Shaping a minibinder against a SpoVG family protein

The surface our binder covers has a loop near the start of the target chain, short stretches of strand, and a helix that runs into the tail. It belongs to a SpoVG family protein from candidate-phyla bacteria. Every structure and outcome here is a computer prediction, and no binding has been measured.

The target sequence is MISYISEIQIIPVKPKAGIIAFASFVLNKDLFLGSIAVVTRPTGGFRLLYPTHKSGTKNFSIYHPINKKCAQEIENVIIKKFEEVMTHDRYSCYDPS

The starting binder, 89 residues long, is QSIVEEFKEIISKFPPYLKMKIREGEDGIFVFLFYVDTKTGKPLPGAKGIDLPKKWLKSKKKRKKARKKVERMARRLEKTVEYKLRLQQ

Modelled complex:
């Protein structure tokens, strides 16, 4: 199955609990999928956390890819856009010299 | 000396086309490292990032580990970029 991914948006945030940005996109021009967290990997790369809902002591997935190929495809395009946004972000909270 | 200044000192030992951006949050800081193409000034793919808990930065031992992580991440990024540039030639 080939997924069409468009309208990728990245909103950088002040780091909290390992989250450094939120992402959203439109799947197959039909479905808006938002509230995806961008976090770091131990090796310095990035990965996605799909949204969950907390009800009492339990966490429930709101949505997530059920296909590894689809999951990897989404991750690849979102991380590419994330890197572009972060490299062009001229207004950071703390400036390197 | 602040931890941000320590990271700047570490990164200054790398080629000047290694860039660092830092975002500070309530419970941690995020360090973002990337390389730019020296001819075009455009960013190269394969950026690296690390999220460092603020409580780590209060411990001398964990603060030292944080500095080592940033340095290791910069070295890995440098090797990755050199490999990609070699393949393009």
């Amino acid at each position: 199955m080939i997924s069409y991914i468009s309208e990728i948006q990245i909103i950088p945030v002040k780091p909290k609990a390992g989250i450094i940005a939120f992402a959203s996109f439109v799947l197959n021009k039909d479905l808006f999928l938002g509230s995806i967290a961008v976090v770091t990997r131990p090796t310095g790369g990035f990965r996605l956390l799909y949204p969950t809902h907390k009800s009492g002591t339990k966490n429930f997935s709101i949505y997530h890819p059920i296909n590894k190929k689809c999951a990897q495809e989404i991750e690849n395009v979102i991380i590419k856009k994330f890197e572009e946004v972060m490299t062009h972000d001229r207004y950071s909270c703390y400036d390197p010299s | 000396q602040s931890i941000v200044e320590e990271f700047k000192e570490i990164i200054s030992k790398f080629p000047p086309y290694l860039k660092m951006k830092i975002r500070e949050g309530e419970d941690g800081i995020f360090v973002f490292l990337f390389y730019v193409d020296t001819k075009t000034g455009k960013p190269l793919p394969g950026a690296k990032g690390i999220d460092l808990p603020k409580k780590w930065l209060k411990s001398k031992k964990k603060r030292k580990k944080a500095r080592k992580k940033v340095e290791r991440m910069a070295r890995r990024l440098e090797k990755t970029v050199e490999y990609k540039l070699r393949l393009q030639q």

Each mutant is compared with the template, the best design so far. Replaced residues always belong to the binder, and the partners they touch belong to the target.

We begin with Ile22Met+Glu26Asp. Ile22, in the first strand, shares a backbone hydrogen bond with the target's Tyr94, and the loop residue Glu26 grazes Pro15. The predicted effect is strongly negative. No reliable bound structure emerges, and either replacement could be responsible.

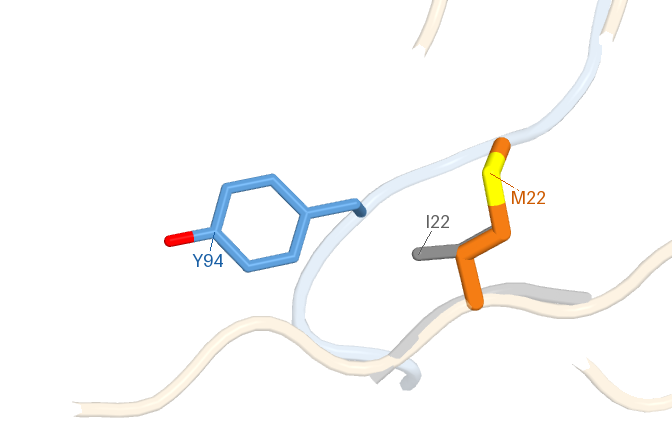
Ile22Met by the target's Tyr94, overlaid on the earlier pose, with the old side chain gray, the new one orange and target residues blue. Each close-up shows one of several predicted models, with close polar atoms joined by dashes; the discussion ignores those that don't recur across predictions.

Gly49Lys alters the third strand, where the glycine hydrogen-bonds, backbone to backbone, with the target's Gly44. This is expected to hurt badly. The binder has no convincing placement, probably because a long side chain cannot fit where the chains run so close.

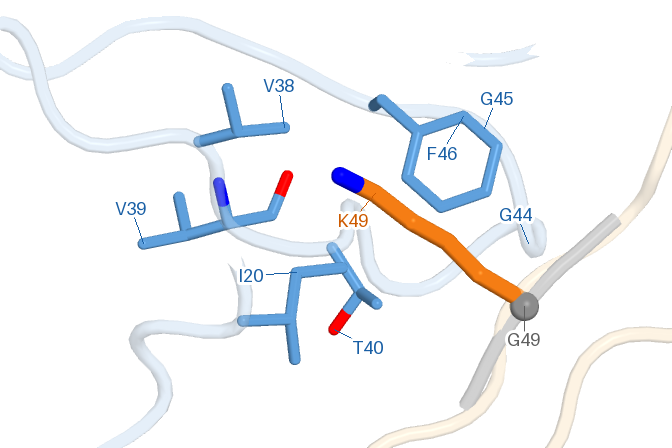
Gly49Lys, overlaid on the earlier pose, near the target's Thr40, Gly44 and Phe46.

Next door, Lys48Asp replaces a lysine that rests against the target's Gly44. It is predicted to be very damaging. The docking becomes uncertain, perhaps because aspartate is short, negatively charged and poorly suited to strands.

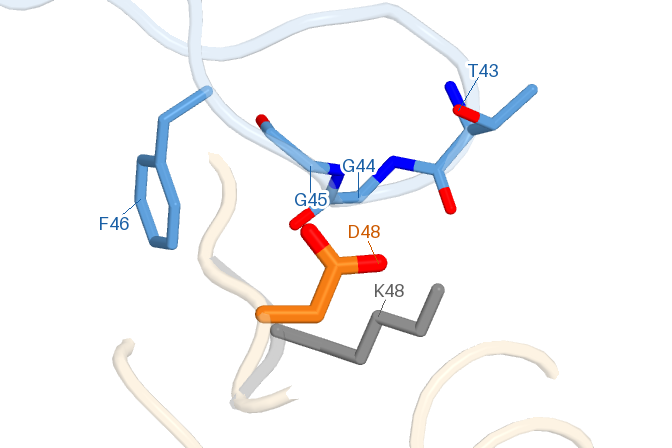
Lys48Asp, overlaid on the earlier pose, near the target's Thr43 and Gly44.

Lys48Gln changes the same lysine over the target's Gly44. The predicted effect is strongly positive, and this becomes the template. Glutamine keeps that contact, while the binder's Arg76 gains packing and a hydrogen bond with Thr43, and its Glu26 reaches Lys14. Removing a positive charge while keeping a long, slender side chain may let Arg76 settle nearby.

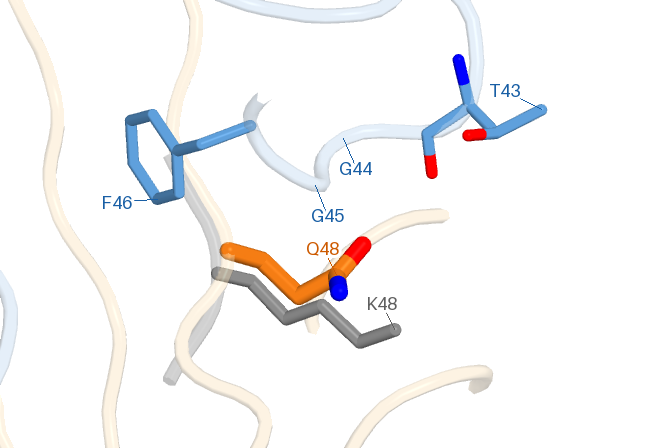
Lys48Gln beside the target's Thr43, Gly44 and Gly45.

In Pro43His+Gly49Ser, the loop proline lies on the target's Thr87 and His88, and the glycine bonds to Gly44. We expect this pair to hurt severely. No trustworthy complex forms; crowding at position 49 is plausible, though the histidine may contribute.

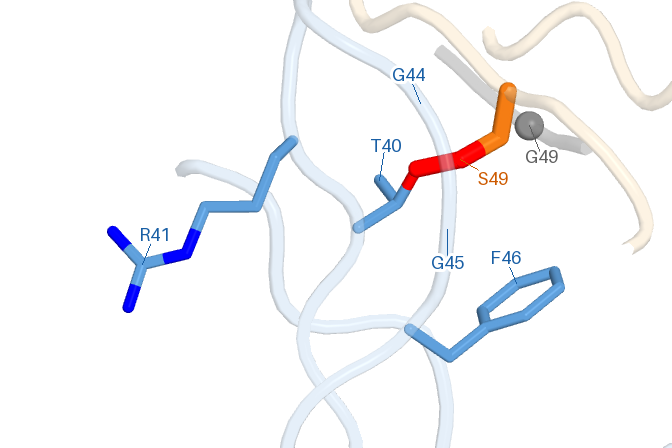
Gly49Ser near the target's Thr40, Gly44 and Phe46.

Now take Glu24Asp+Ala47Phe+Gln48Tyr+Ile50Leu. Ala47 packs and hydrogen-bonds with the target's Glu83, Gln48 covers Gly44, Glu24 brushes Lys14, Pro15 and Cys93, and Ile50 brushes Thr40. The set is predicted to be highly damaging. Phe47 adds a contact with Thr87, but the binder's Phe32, Met73 and Arg76 lose their packing on Thr87, Gly44 and Thr43, respectively. The two new rings may be displacing their neighbours.

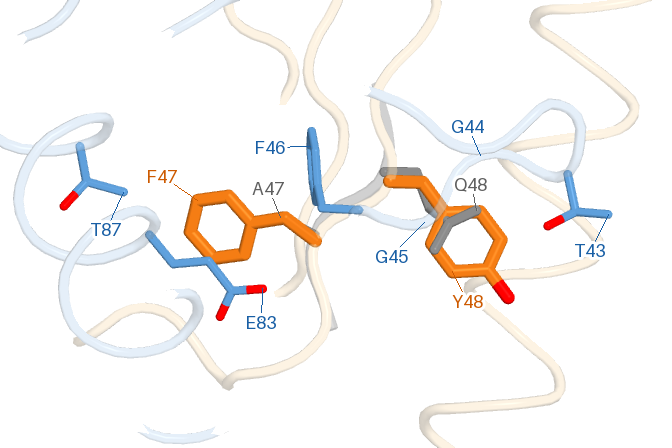
Ala47Phe and Gln48Tyr with the target's Gly44, Glu83 and Thr87.

Pro43Tyr changes only the proline on the target's Thr87 and His88. Its predicted effect is negative. Tyrosine trades His88 for Glu83 and Glu84 while keeping Thr87, so it may be proline's stiffening of the loop that is missed.

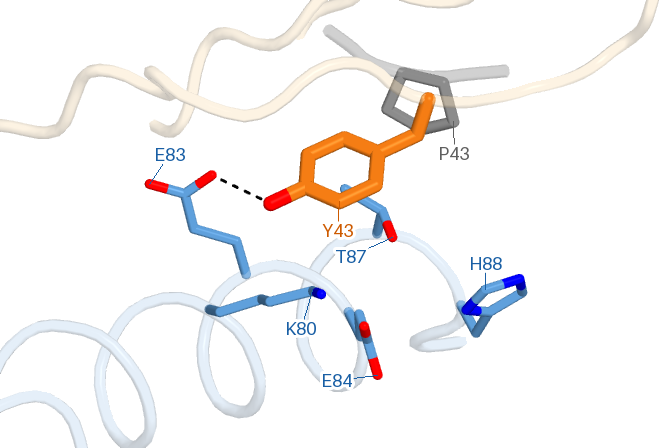
Pro43Tyr along the target's Glu83, Glu84, Thr87 and His88.

Phe30Arg+Gly46Glu involves a second-strand ring that sits on the target's Pro15, Ile20 and Phe46, and a loop glycine whose backbone bonds to Glu83. The prediction is sharply negative. No dependable pose remains, and both replacements are suspect: one puts charge into a greasy patch, the other an acid beside an acid.

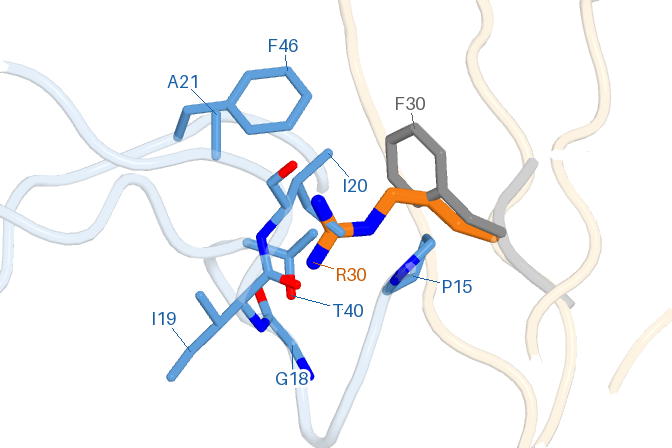
Phe30Arg, overlaid on the earlier pose, among the target's Pro15, Ile20 and Phe46.

With Lys21Ile+Ile50Ala, we change a lysine that hydrogen-bonds to the target backbone at Met86, Thr87 and Asp89, and the isoleucine skimming Thr40. This is expected to hurt greatly. Ile21 touches Cys93 but cannot make those bonds, which likely anchor the end of the target helix. The smaller Ala50 could also weaken the binder's own packing.

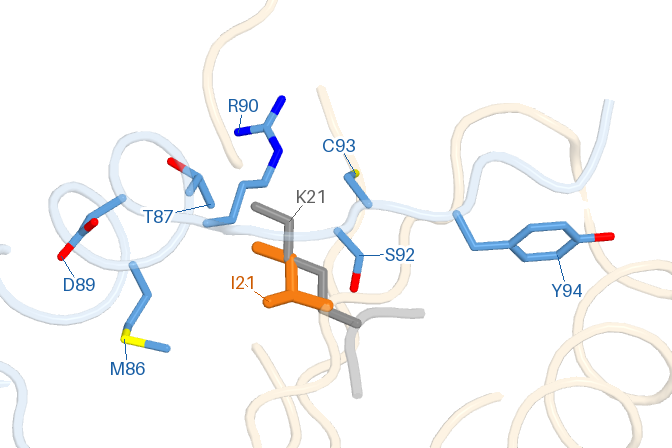
Lys21Ile near the target's Met86, Thr87, Asp89 and Cys93.

Consider Arg23Lys+Phe34Trp+Pro43Leu+Arg76Glu. Arg23 lies against the target's Met86, Ser92 and Cys93, Phe34 and Pro43 share Thr87, and Arg76, in the third helix, holds Thr43. Together they are predicted to be severely damaging. The bound arrangement is left unresolved, with no way to single out a cause.

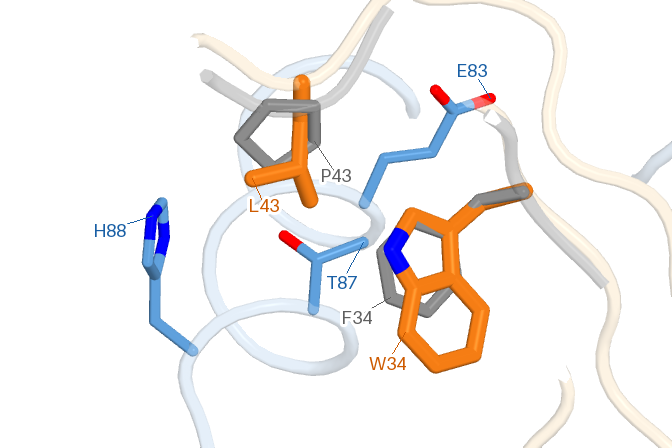
Pro43Leu and Phe34Trp, overlaid on the earlier pose, by the target's Thr87 and His88.

In Glu24Ser+Glu26Met+Phe30Tyr+Arg76Ile, Glu24 lightly touches the target's early loop, Glu26 forms a salt bridge with Lys16, Phe30 fills the greasy patch, and Arg76 bonds to Thr43. The predicted effect is heavily negative. No credible complex appears. Burying a tyrosine hydroxyl is one possible cost among several.

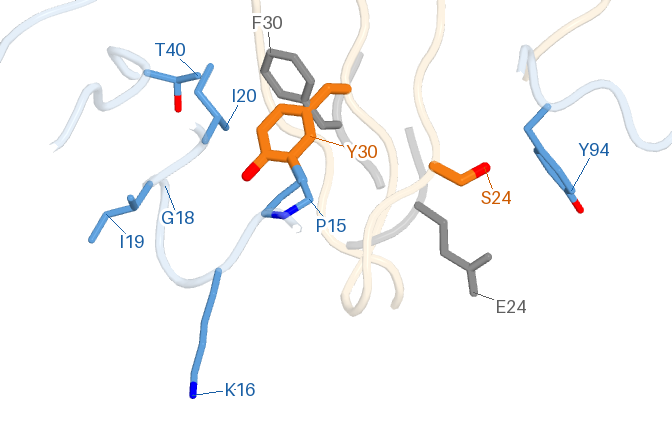
Phe30Tyr and Glu24Ser with the target's Pro15, Lys16 and Ile20.

Next comes Ile22Phe+Glu26Met+Phe32Val+Ala47Val. Ile22 now just grazes the target's Tyr94, Glu26 pairs with Lys16, Phe32 spans Phe46, Met86 and Thr87, and Ala47 meets Glu83. We expect it to hurt substantially. Phe22 and Val47 gain contacts, but Val32 hardly reaches Met86, the salt bridge goes, and the binder's Lys21 loses its bonds to Met86 and Thr87. Gains at the edge may not repay a hollowed centre.

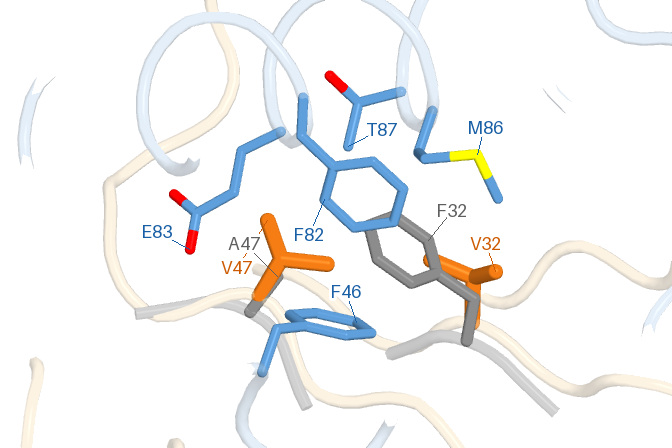
Ala47Val and Phe32Val by the target's Phe46, Glu83, Met86 and Thr87.

Glu26Phe replaces the glutamate that packs on the target's Lys14 and Lys16, bridges to Lys16 and bonds to the Pro15 backbone. It is predicted to be tolerated, with little change, so the template stays. The ring keeps the packing and backbone bond, suggesting that the salt bridge is dispensable.

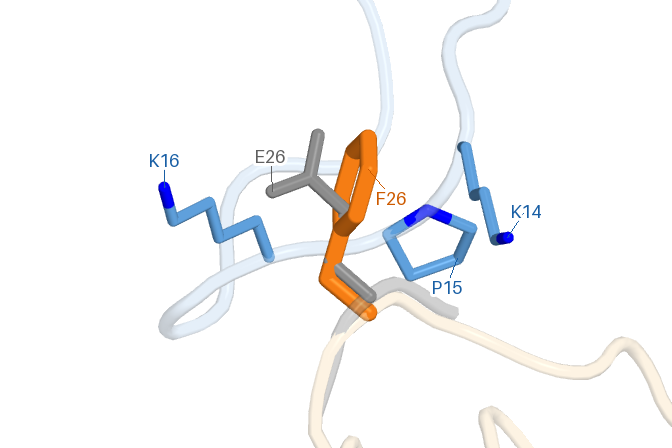
Glu26Phe beside the target's Lys14, Pro15 and Lys16.

Glu24Phe+Phe32Met alters the glutamate skimming the target's Lys14, Pro15 and Cys93, and the ring across Phe46, Met86 and Thr87. The predicted effect is very negative. The binder finds no convincing seat. Flexible methionine may substitute poorly for a flat ring, though Phe24 could share the blame.

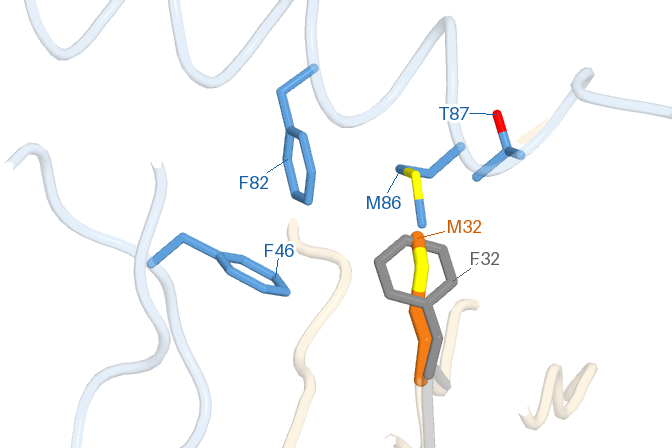
Phe32Met, overlaid on the earlier pose, near the target's Phe46, Met86 and Thr87.

In Phe34Tyr+Tyr83Arg, the second-strand Phe34 leans on the target's Thr87, while the binder's Tyr83, in the third helix, has no lasting partner. The pair is predicted to be advantageous and becomes the template. Tyr34 keeps Thr87 and Arg83 stays clear of the target. Elsewhere, the binder's Phe30 gains Phe82 and Met86, though a few peripheral contacts fade. The binder may sit more snugly, but neither replacement can be credited alone.

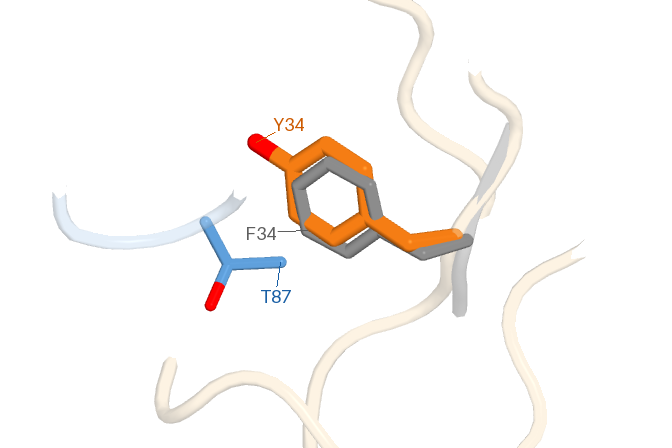
Phe34Tyr against the target's Thr87.

Gly49Ala adds just a methyl group to the glycine bonded to the target's Gly44. It is predicted to be seriously damaging. The bond survives and alanine touches the target's Phe46, but the binder's Phe30 loses both Phe46 and Phe82. Even a methyl seems to wedge the surfaces apart, consistent with the lysine and serine results.

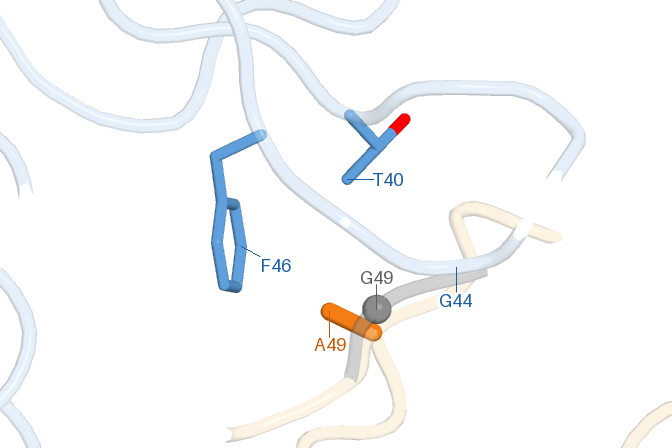
Gly49Ala with the target's Thr40, Gly44 and Phe46.

Phe30Glu+Lys84Arg changes the ring now contacting the target's Pro15, Ile20, Thr40, Phe46, Phe82 and Met86, plus a helix lysine with no steady partner. This is expected to hurt a great deal. No reliable docking survives, most likely because a charge lands among hydrophobic residues.

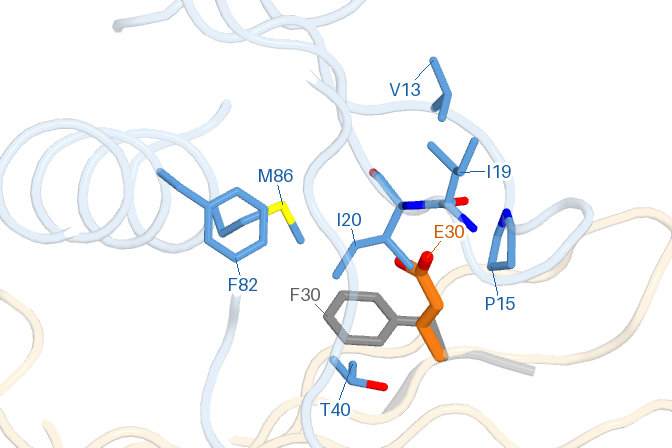
Phe30Glu, overlaid on the earlier pose, among the target's Pro15, Ile20, Phe82 and Met86.

In Arg23Lys+Phe30Leu+Met73His+Arg76Gln, Arg23 touches the target's Pro12 and Pro15, Phe30 occupies its patch, Met73 covers Gly44, and Arg76 bonds to Thr43. The predicted effect is roughly neutral, and we keep the template. Lys23 meets Lys14, Pro15 and Cys93, while His73 and Gln76 make only glancing contact. Leu30 retains just Ile20, but the binder's Phe32 picks up Phe82. Staying hydrophobic at position 30 may be what allows this.

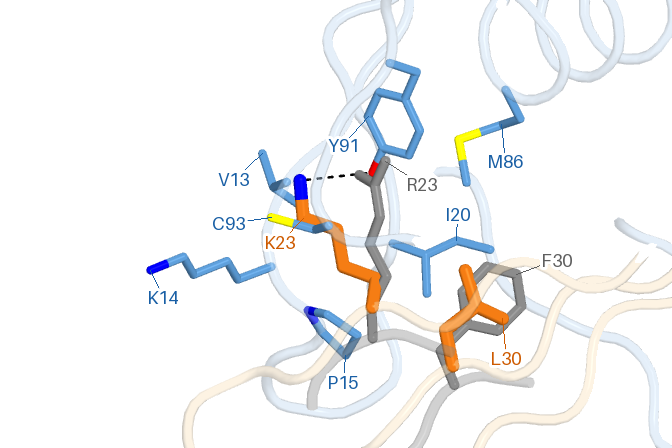
Arg23Lys and Phe30Leu near the target's Lys14, Pro15, Ile20 and Cys93.

Now take Glu26Asp+Thr38Glu+Asp51Phe+Leu57Tyr. Glu26 bonds with the target's Pro15 and Lys16, Asp51 in the third strand skims Pro15, Gly18 and Thr40, and Thr38 and Leu57 have no regular partners. This is expected to help, and it becomes the template. Asp26 bridges to Lys14, while Glu38 and Tyr57 remain off the interface. Phe51 spreads over Pro15, Lys16, Ala17, Gly18 and Thr40, and its backbone bonds to Thr40. That coverage is the likeliest reason, although the ring is never tested alone.

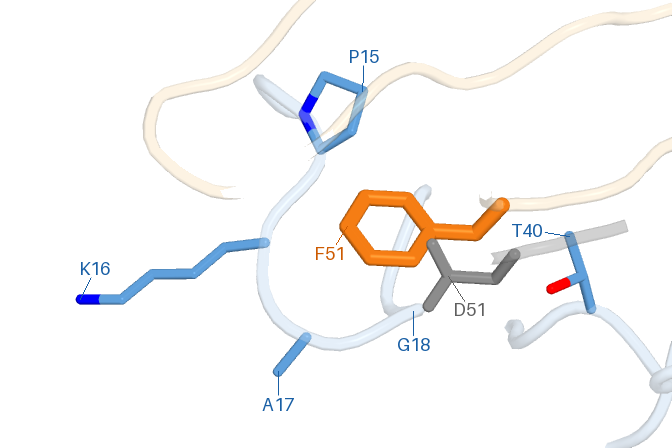
Asp51Phe against the target's Pro15, Lys16, Ala17, Gly18 and Thr40.

This mutant is the best overall, predicted to be far better than the start and with a confidently modelled interface. It carries Glu26Asp+Phe34Tyr+Thr38Glu+Lys48Gln+Asp51Phe+Leu57Tyr+Tyr83Arg.

Its sequence is QSIVEEFKEIISKFPPYLKMKIREGDDGIFVFLYYVDEKTGKPLPGAQGIFLPKKWYKSKKKRKKARKKVERMARRLEKTVERKLRLQQ

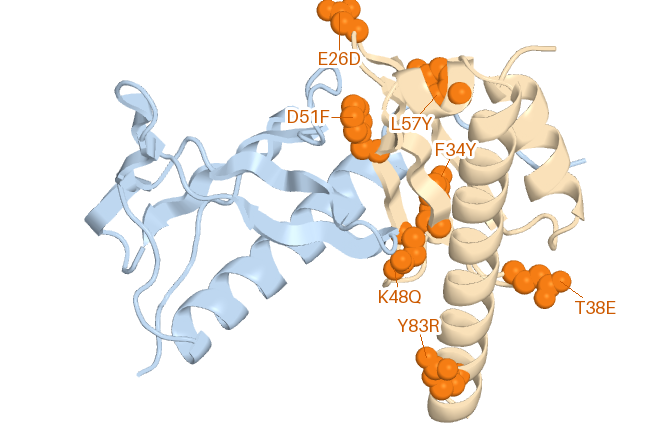
The final complex, with the target pale blue, the binder pale orange and side chains that differ from the start as orange spheres.

So what does this target want? The predictions favor a hydrophobic centre, with the binder's Phe30 and Phe32 covering the target's Ile20, Phe46 and Met86. Beside it, they favor glycine at binder position 49 and glutamine at 48, both against the target's Gly44. Around the target helix, the best design keeps Lys21 for backbone bonding, Pro43, small residues at 46 and 47, and an aromatic ring at 34. It also lays Phe51 over the target's early loop, where binder position 26 appears forgiving.

The predictions argue against any side chain at 49, aspartate at 48 and tyrosine at 43. Less firmly, since those replacements come in groups, they discourage charge at 30 and losing the ring at 32. An added contact appears worthwhile only when it leaves the centre well seated.